The target is an Hpt domain-containing protein from Desulfobacterales, possibly a single domain of it: MNFKEMGANLGLDEDEFRELVELFIMSVGAEIKKLQQGLTVADAEQVMQCAHAIKGAAGNLGIMDVSDSANTIENQATNKDLTHVAQVVETLKEQFAVVQASVSS

The starting binder is a nanobody (VHH) of 122 residues: QVQLVESGGGSVQPGESLRLSCQASGRIPSFSTMAWYRQAPGKQRELVARISRDGRTKYGDSAWGRFTISRDNTRNTVYLQMTSLNVEDTAVYYCNGRRLYITPNGIIADYWGRGTQVTVSS

Modelled complex:
């Protein structure tokens, strides 16, 4: 991730954007856990609500691979079709791990 | 309701010093960053100095080496120590507080003071 460029798109310097990504990691990490819990018990509404929150948060930061995966999950859950959600959740988790790694160097 | 109130402005001669302060009132979380901006007549508002919650600073080109920003997180207050003032420092100085957060609806909130006049003239 290019924190300087992404921050500039939001009117933030690199340090401000880095702080925002740290907040994102905490917030979205919690939403992913809640989403997985909802999937385990086939609670489509919980999956949808968590996916919606992840999509919005990622979109606001310009983390578009995460936002797009969350949008796919939200659409599947809205249609009460949880058949393929587990696969997209694994993709989402991989994309999220890349974001986590970006702040530790 | 949050209000930022600047104080310490005034009229001074070239070479003199001023200290600006800005205190946040109301029920407000700790700001991520606090900053001073200024606007001279006929010019755009420009960054003077910014300070993060953990004390990291950034200075605008015109302030480098002459101004020092500091903050007191306990009192939710930011200060600008200005030295070696010259006529080009004449402006209205504005306090800014920035809050960063994560929601689907927004990620940045800026709060502005009404400004305090600094005038440098011989």
């Amino acid at each position: 991730m290019n924190f300087k460029e992404m921050g500039a798109n939001l009117g933030l310097d690199e340090d401000e954007f880095r702080e925002l990504v740290e907040l994102f990691i905490m917030s979205v990490g919690a939403e992913i856990k809640k989403l997985q819990q909802g999937l385990t018990v086939a609670d489509a509404e919980q999956v949808m609500q968590c996916a919606h929150a992840i999509k919005g948060a990622a979109g606001n930061l310009g983390i578009m691979d995460v936002s797009d995966s969350a949008n796919t999950i939200e659409n599947q859950a809205t249609n009460k079709d949880l058949t393929h959600v587990a696969q997209v959740v694994e993709t989402l988790k991989e994309q999220f791990a890349v974001v986590q790694a970006s702040v530790s160097s | 309701q949050v209000q930022l109130v600047e104080s310490g402005g005034g009229s001074v001669q070239p070479g003199e010093s001023l200290r600006l302060s800005c205190q946040a009132s109301g029920r407000i979380p700790s700001f991520s960053t606090m900053a001073w901006y200024r606007q001279a007549p006929g010019k755009q508002r420009e960054l003077v100095a910014r300070i993060s919650r953990d004390g990291r600073t950034k200075y605008g080109d015109s302030a480098w080496g002459r101004f020092t920003i500091s903050r007191d997180n306990t009192r939710n207050t930011v200060y600008l120590q200005m030295t070696s003032l010259n006529v080009e420092d004449t402006a209205v100085y504005y306090c800014n507080g920035r809050r960063l957060y994560i929601t689907p609806n927004g990620i940045i909130a800026d709060y502005w003071g009404r400004g305090t006049q600094v005038t440098v003239s011989s």

Residues are numbered sequentially along each chain, not by an antibody scheme. All structures and binding outcomes here are computed predictions, not measurements.

The site is mostly helical and has two characters. An acidic stretch of the target, formed by Asp13, Asp15, Glu16 and Glu19, meets the binder's Ser32 and Thr33 in CDR1, Arg50, Arg53 and Arg56 in CDR2, and Arg98 in CDR3. A largely nonpolar patch, including the target's Leu20, Leu23, Phe24 and Leu61, receives Ile102 and Ile107 of CDR3. Each step alters the template, meaning the best design so far, and is compared with it.

## Step 1: Ser32 to Tyr

Would a variant with Ser32 to Tyr, in CDR1, be preferred over the template for engaging the target?

Result: No, the template is predicted to bind far better. Ser32 hydrogen-bonds to the target's Glu19, whereas the variant cannot be placed reliably on the target. The bulky ring may be hard to accommodate in this design, but there are no dependable contacts to confirm that.

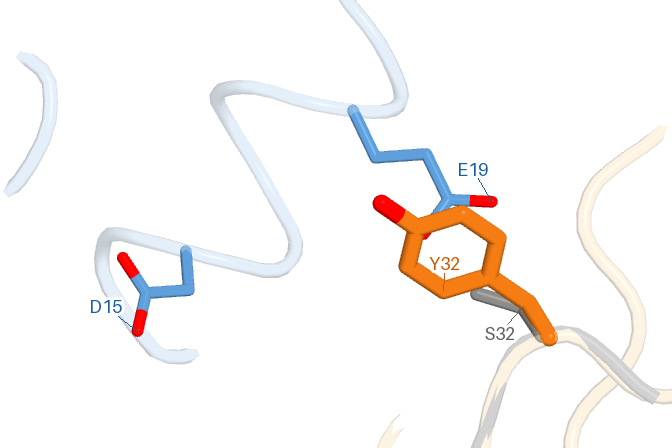
Ser32 to Tyr, laid onto the earlier design's pose, with the old side chain gray, the new one orange, and the target's Asp15 and Glu19 blue. Throughout, dashed lines are the polar contacts of just the one model drawn; a bond that most other predictions lack is treated as absent in the text.

## Step 2: Ser32 to Arg

Does Ser32 to Arg make the modelled binder stickier?

Result: No, it is predicted to be less sticky, and the template stays. Arginine could in principle replace the serine's hydrogen bond to target Glu19 with a salt bridge, yet no trustworthy arrangement emerges. A complementary charge seems insufficient here.

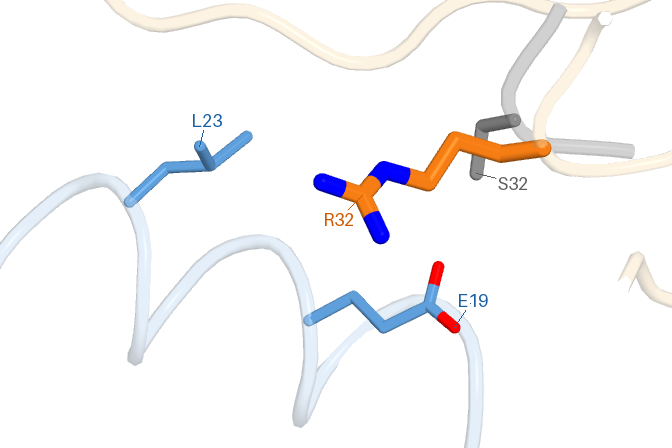
Ser32 to Arg, with the target's Glu19 and Leu23.

## Step 3: Arg56 to Leu

With Arg56 to Leu in CDR2, does predicted binding drop?

Result: No, it holds about steady, and the substitution is not kept. Arg56 rests against target Asp15 and forms a salt bridge with it, while leucine finds no lasting contact. A new salt bridge between the binder's Lys58 and target Asp13 may offset the loss.

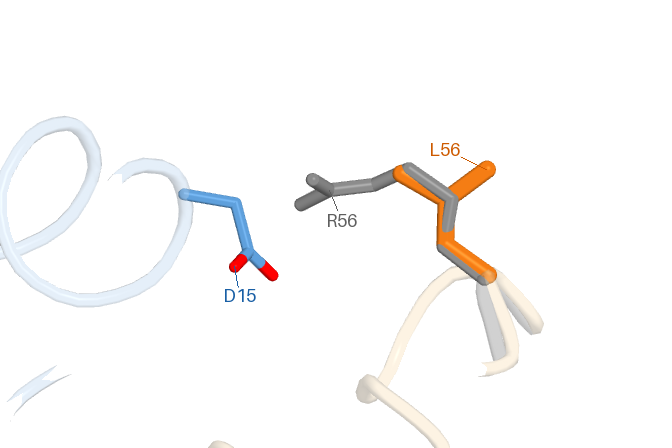
Arg56 to Leu, with the target's Asp15.

## Step 4: Ser32 to Glu

Would the Ser32 to Glu variant be favored over the template?

Result: No, the template is expected to bind far better. Without the serine that bonds to target Glu19, this variant has no convincing binding position. Repulsion between the new carboxylate and the acidic stretch is a plausible contributor.

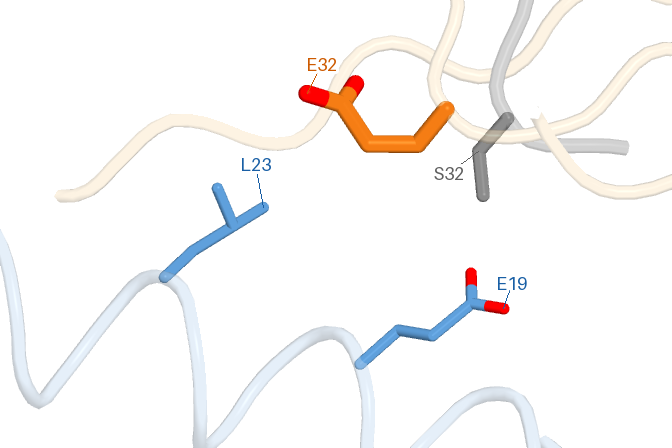
Ser32 to Glu, with the target's Glu19 and Leu23.

## Step 5: Thr103 to Ser

Is Thr103 to Ser, in CDR3, expected to make the binder stickier?

Result: Yes, it is predicted to be stickier, and it becomes the template. Both residues hydrogen-bond to target Asn60 through the backbone. Nearby, the binder's Leu100 gains contact with target Leu12, while its Pro104 loses contact with target Ala53. Removing threonine's methyl branch may let the loop settle differently.

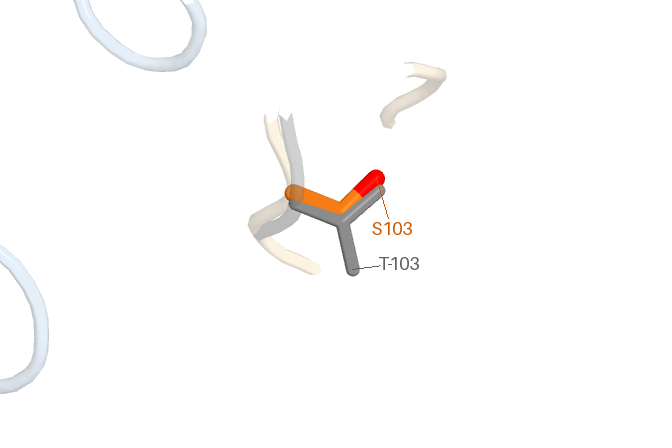
Thr103 to Ser, with no target residue close enough to be drawn.

## Step 6: Pro104 to Leu and Gly106 to Ser

With both Pro104 to Leu and Gly106 to Ser in CDR3, does computed binding drop?

Result: Yes, it drops, and neither is kept. Leu104 retains the backbone hydrogen bond to target Asn60 and adds packing against target His52 and Gly56. Position 106 only grazes Asn60 either way, and the binder's Ile107 loses target Leu61. Proline and glycine both strongly influence loop shape, so either substitution could be responsible.

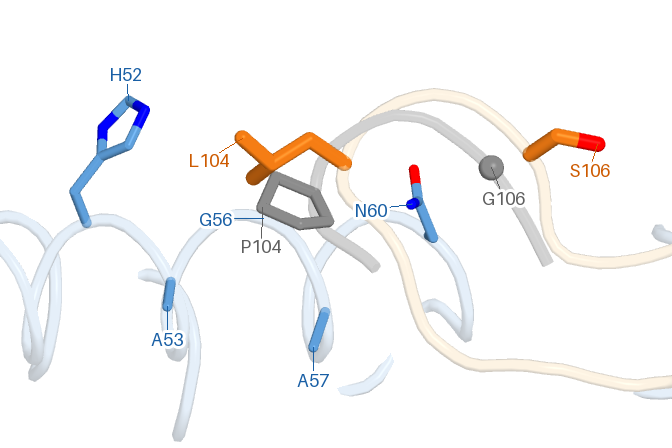
Pro104 to Leu and Gly106 to Ser, with the target's His52, Ala53, Gly56, Ala57 and Asn60.

## Step 7: Ser103 to Gln

Would Ser103 to Gln be preferred for engaging the target?

Result: No, the template is predicted to bind better. The backbone hydrogen bond to target Asn60 persists, so the contacts do not explain the decline. Since serine outperforms both threonine and glutamine, a small side chain may suit this part of the loop.

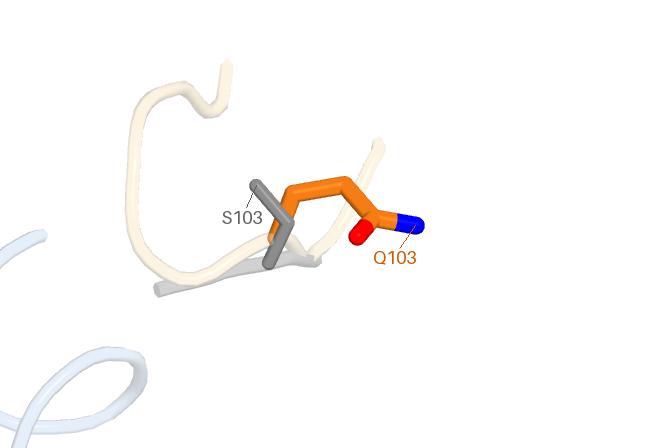
Ser103 to Gln, with no target residue near enough to appear.

## Step 8: Ser32 to Val

Does Ser32 to Val give a stickier binder in the prediction?

Result: No, it is computed to be far less sticky, and serine stays. Valine lies against target Glu19 but cannot hydrogen-bond to it through its side chain. Covering a carboxylate without offering a polar partner is probably costly, and a new contact between the binder's Leu100 and target Leu20 does not rescue the variant.

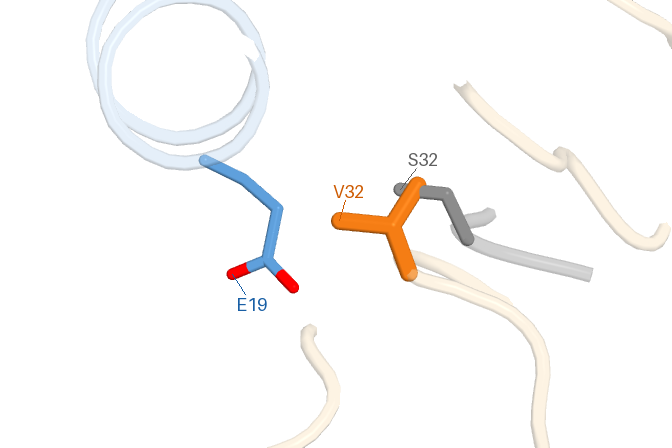
Ser32 to Val, with the target's Glu19.

## Step 9: Asn105 to Lys

Consider Asn105 to Lys in CDR3: does predicted binding fall?

Result: No, it stays about level, and the template is unchanged. Both side chains merely brush target Asn60, so the added positive charge has no evident partner.

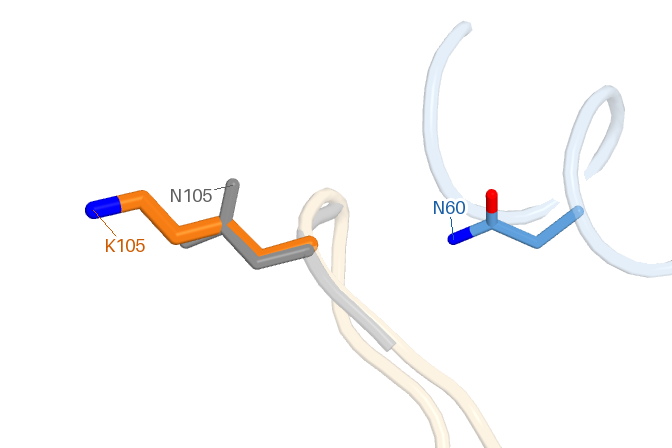
Asn105 to Lys, with the target's Asn60.

## Step 10: Ser32 to Tyr and Asn105 to Glu

Would a variant combining Ser32 to Tyr with Asn105 to Glu be preferred over the template?

Result: Yes, it is predicted to bind far better, and both substitutions enter the template. In place of serine's bond to target Glu19, Tyr32 hydrogen-bonds to Asp15 and lies across Asp15, Glu16 and Glu19. Glu105, like the asparagine, hardly reaches target Asn60. The binder's Leu100 trades target Leu12 for Leu20, and its Ile102 gains target Leu61. Meanwhile its Thr33 stops packing against Glu16, and its Arg56 loses the salt bridge to Asp15.

A broad ring tipped with a hydrogen-bond donor seems well matched to this acidic surface. Yet the same tyrosine fares very poorly in step 1, without Ser103 or Glu105. Its value appears to depend on context, and neither new substitution can take the credit alone.

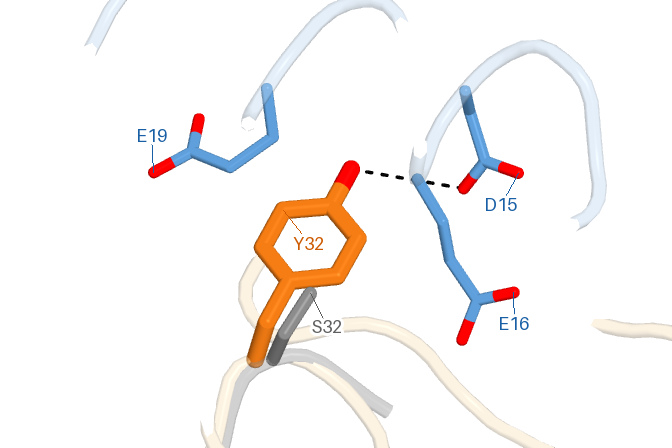
Ser32 to Tyr, with the target's Asp15, Glu16 and Glu19.

## Step 11: Lys58 to Tyr

Does Lys58 to Tyr, in CDR2, make the modelled binder stickier?

Result: No, it is predicted to be far less sticky, and lysine stays. In the template, Lys58 forms a salt bridge with target Asp13. Tyrosine makes no consistent contact, and the binder's Arg50 loses its own bridge to Asp13. Its Arg56 pairs with target Asp15 again, but its Asp54 also comes close to that like charge. Charge pairing at Asp13 therefore looks important.

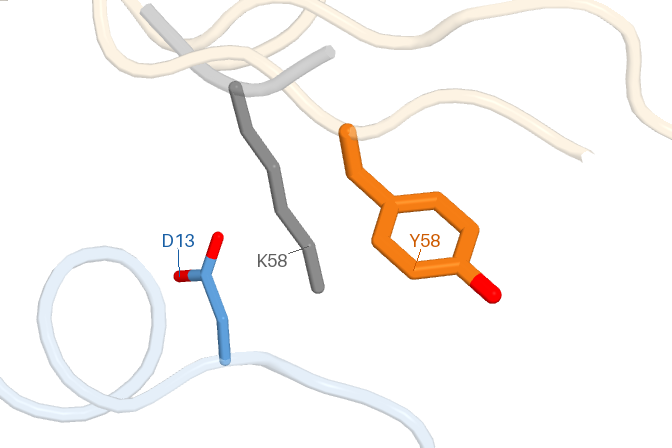
Lys58 to Tyr, with the target's Asp13.

## Step 12: Tyr32 to Phe

With Tyr32 to Phe, does computed binding drop?

Result: Yes, it drops, so tyrosine remains. Phenylalanine still covers the target's Asp15, Glu16 and Glu19 but lacks the hydrogen bond to Asp15. Because only the hydroxyl is removed, this is good evidence that the bond contributes in the model.

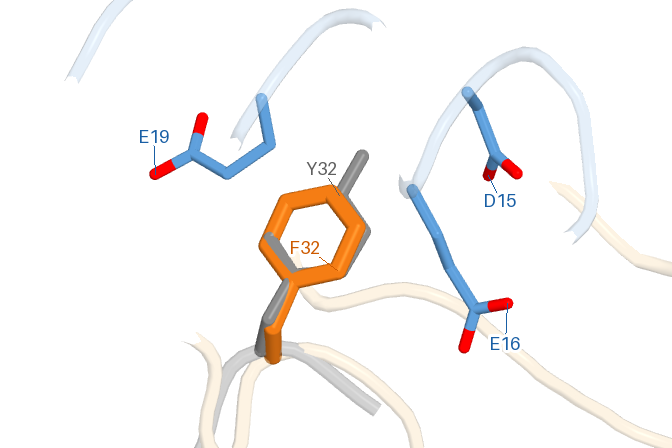
Tyr32 to Phe, with the target's Asp15, Glu16 and Glu19.

## Step 13: Thr33 to Arg and Ile102 to Trp

Would Thr33 to Arg in CDR1, together with Ile102 to Trp in CDR3, be favored over the template?

Result: No, the template is expected to bind far better. Arg33 turns a hydrogen bond with target Glu16 into a salt bridge. Trp102 keeps the target's Phe24 and Ser27 and adds Ala57, but gives up Leu23 and Leu61. Although the binder's Leu100 picks up Leu23, its Tyr32 loses hold of target Asp15 and its Arg98 leaves target Leu12. The larger side chains may shift the interface, though their effects cannot be separated.

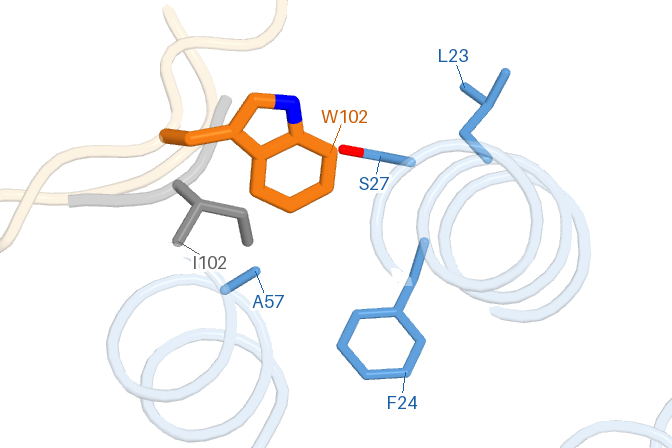
Ile102 to Trp, with the old binder laid onto the new pose, beside the target's Leu23, Phe24, Ser27 and Ala57.

## Step 14: Ser52 to Phe and Arg98 to Tyr

Are Ser52 to Phe in CDR2 and Arg98 to Tyr in CDR3 expected to make the binder stickier?

Result: No, it is predicted to be far less sticky, and both are discarded. In the template, Ser52 only skims target Asp15, while Arg98 leans on target Leu12 and forms a salt bridge with Glu16. The variant's placement is too uncertain to interpret. Losing that bridge, crowding position 52, or both could be the cause.

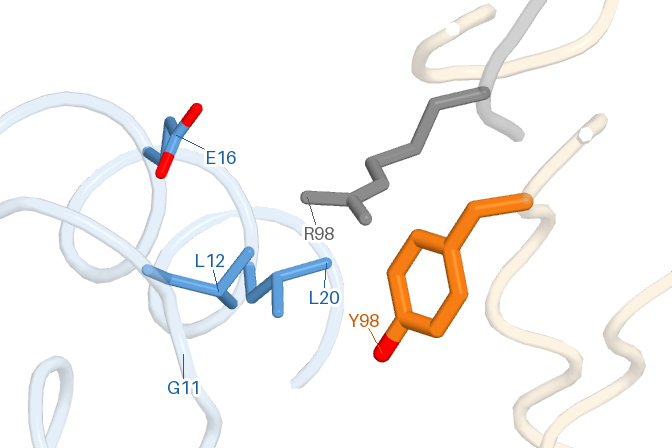
Arg98 to Tyr, with the target's Gly11, Leu12, Glu16 and Leu20.

## Step 15: Arg53 to Lys

Consider Arg53 to Lys in CDR2: does predicted binding weaken?

Result: No, it holds roughly steady, and the template keeps arginine. Lysine preserves the salt bridge to target Glu19, suggesting that either positive side chain can serve here.

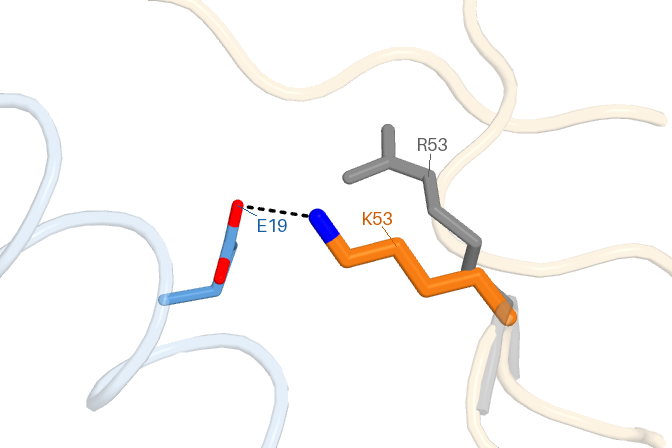
Arg53 to Lys, with the target's Glu19.

## Step 16: Thr33 to Trp and Leu100 to Val

Would Thr33 to Trp in CDR1, with Leu100 to Val in CDR3, be preferred for engaging the target?

Result: No, the template is predicted to bind far better. Trp33 presses against target Glu16 and Glu19, hydrogen-bonding to Glu19 where threonine bonds to Glu16. Leu100 spans the target's Glu16, Glu19 and Leu20, whereas Val100 meets Leu23 instead. The binder's Tyr32 also moves onto Leu23, abandoning Asp15 and Glu16, while its Arg56 pairs with target Glu22 and its Pro104 meets target Gly56. The binder seems to slide along the site, and either substitution might drive that.

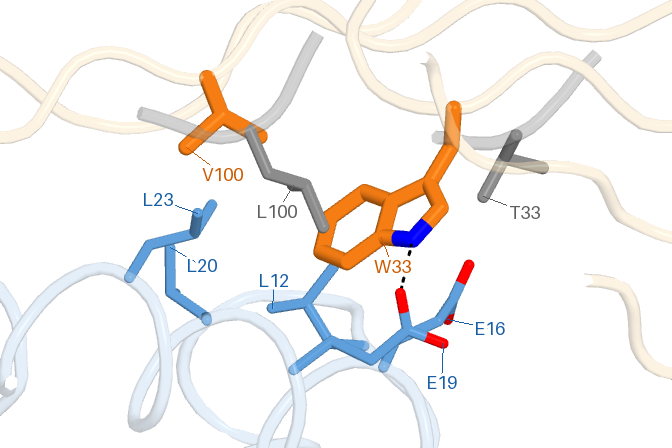
Leu100 to Val and Thr33 to Trp, with the target's Leu12, Glu16, Glu19, Leu20 and Leu23.

## Step 17: Arg56 to Leu

Does Arg56 to Leu make the present template stickier in the model?

Result: Yes, it is predicted to be stickier, and the substitution is carried forward. Arg56 now scarcely reaches target Asp15, whereas leucine sits against it. Unlike in step 3, there is no salt bridge to sacrifice, which may explain why a formerly neutral substitution helps.

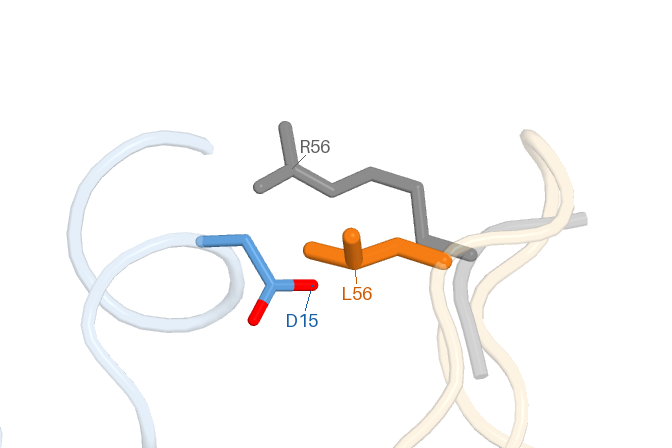
Arg56 to Leu, with the target's Asp15.

## Step 18: Ile107 to Val

With Ile107 to Val in CDR3, does computed binding drop?

Result: No, it is about the same, and isoleucine stays. The shorter valine loses contact with target Asn60 but keeps Leu20 and Leu61, suggesting that the nonpolar contacts matter more at this position.

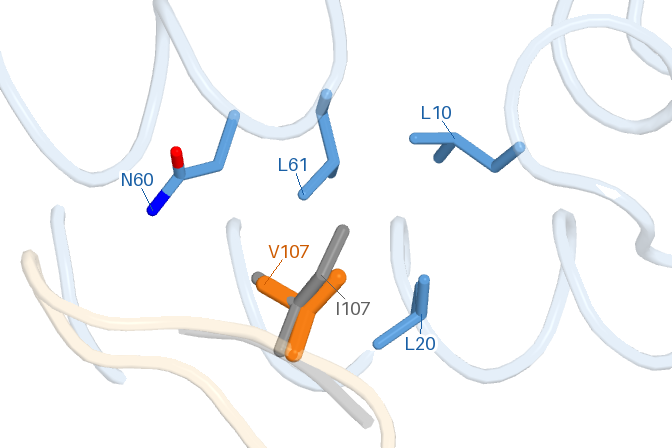
Ile107 to Val, with the target's Leu10, Leu20, Asn60 and Leu61.

## What does this target want from a binder?

The best design overall carries Ser32 to Tyr, Arg56 to Leu, Thr103 to Ser and Asn105 to Glu: QVQLVESGGGSVQPGESLRLSCQASGRIPSFYTMAWYRQAPGKQRELVARISRDGLTKYGDSAWGRFTISRDNTRNTVYLQMTSLNVEDTAVYYCNGRRLYISPEGIIADYWGRGTQVTVSS

It is predicted to bind far better than the starting nanobody, and its interface is modelled with confidence.

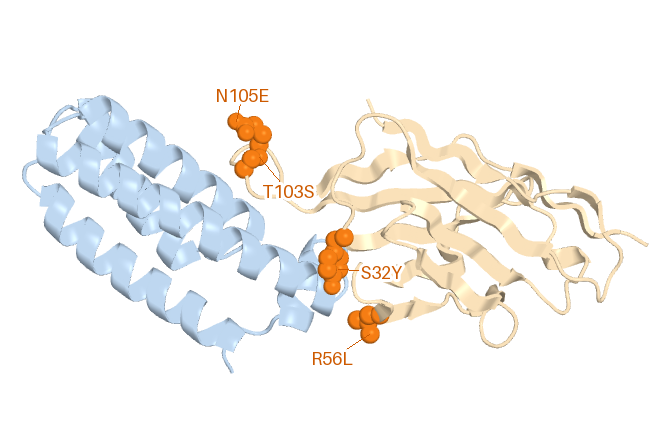
The whole final complex, with the target pale blue, the binder pale orange, and side chains that differ from the start as orange spheres.

Along the acidic stretch, the predictions favor well-placed positive charges and hydrogen-bond donors. The binder's Arg50 pairs with target Asp13 and Asp15, its Lys58 with Asp13, its Arg98 with Glu16, and arginine or lysine at 53 with Glu19. Its Thr33 adds a hydrogen bond to Glu16. With Ser103 and Glu105 present, tyrosine is favored at binder position 32, supplying both a ring and a hydroxyl, and in that setting leucine is favored at 56.

Toward the nonpolar patch, the favored design uses aliphatic CDR3 side chains. Leu100 reaches target Leu20, Ile102 covers target Leu23, Phe24, Ser27 and Leu61, isoleucine or valine at 107 meets Leu20 and Leu61, and Ile108 rests on target Leu12. The binder's small Ser103 and its Pro104 hold target Asn60 through backbone hydrogen bonds.

The predictions disfavor replacing the binder's Lys58 with tyrosine, removing its Tyr32 hydroxyl, or exchanging its Ser32 for valine, glutamate or arginine. They also disfavor the paired substitutions that put bulky residues at 33, 52, 98 or 102, or that replace Pro104 and Gly106, although individual blame is unresolved. New contacts offer little when established ones are displaced, and a substitution that brings no gain on one template can be worth trying on another.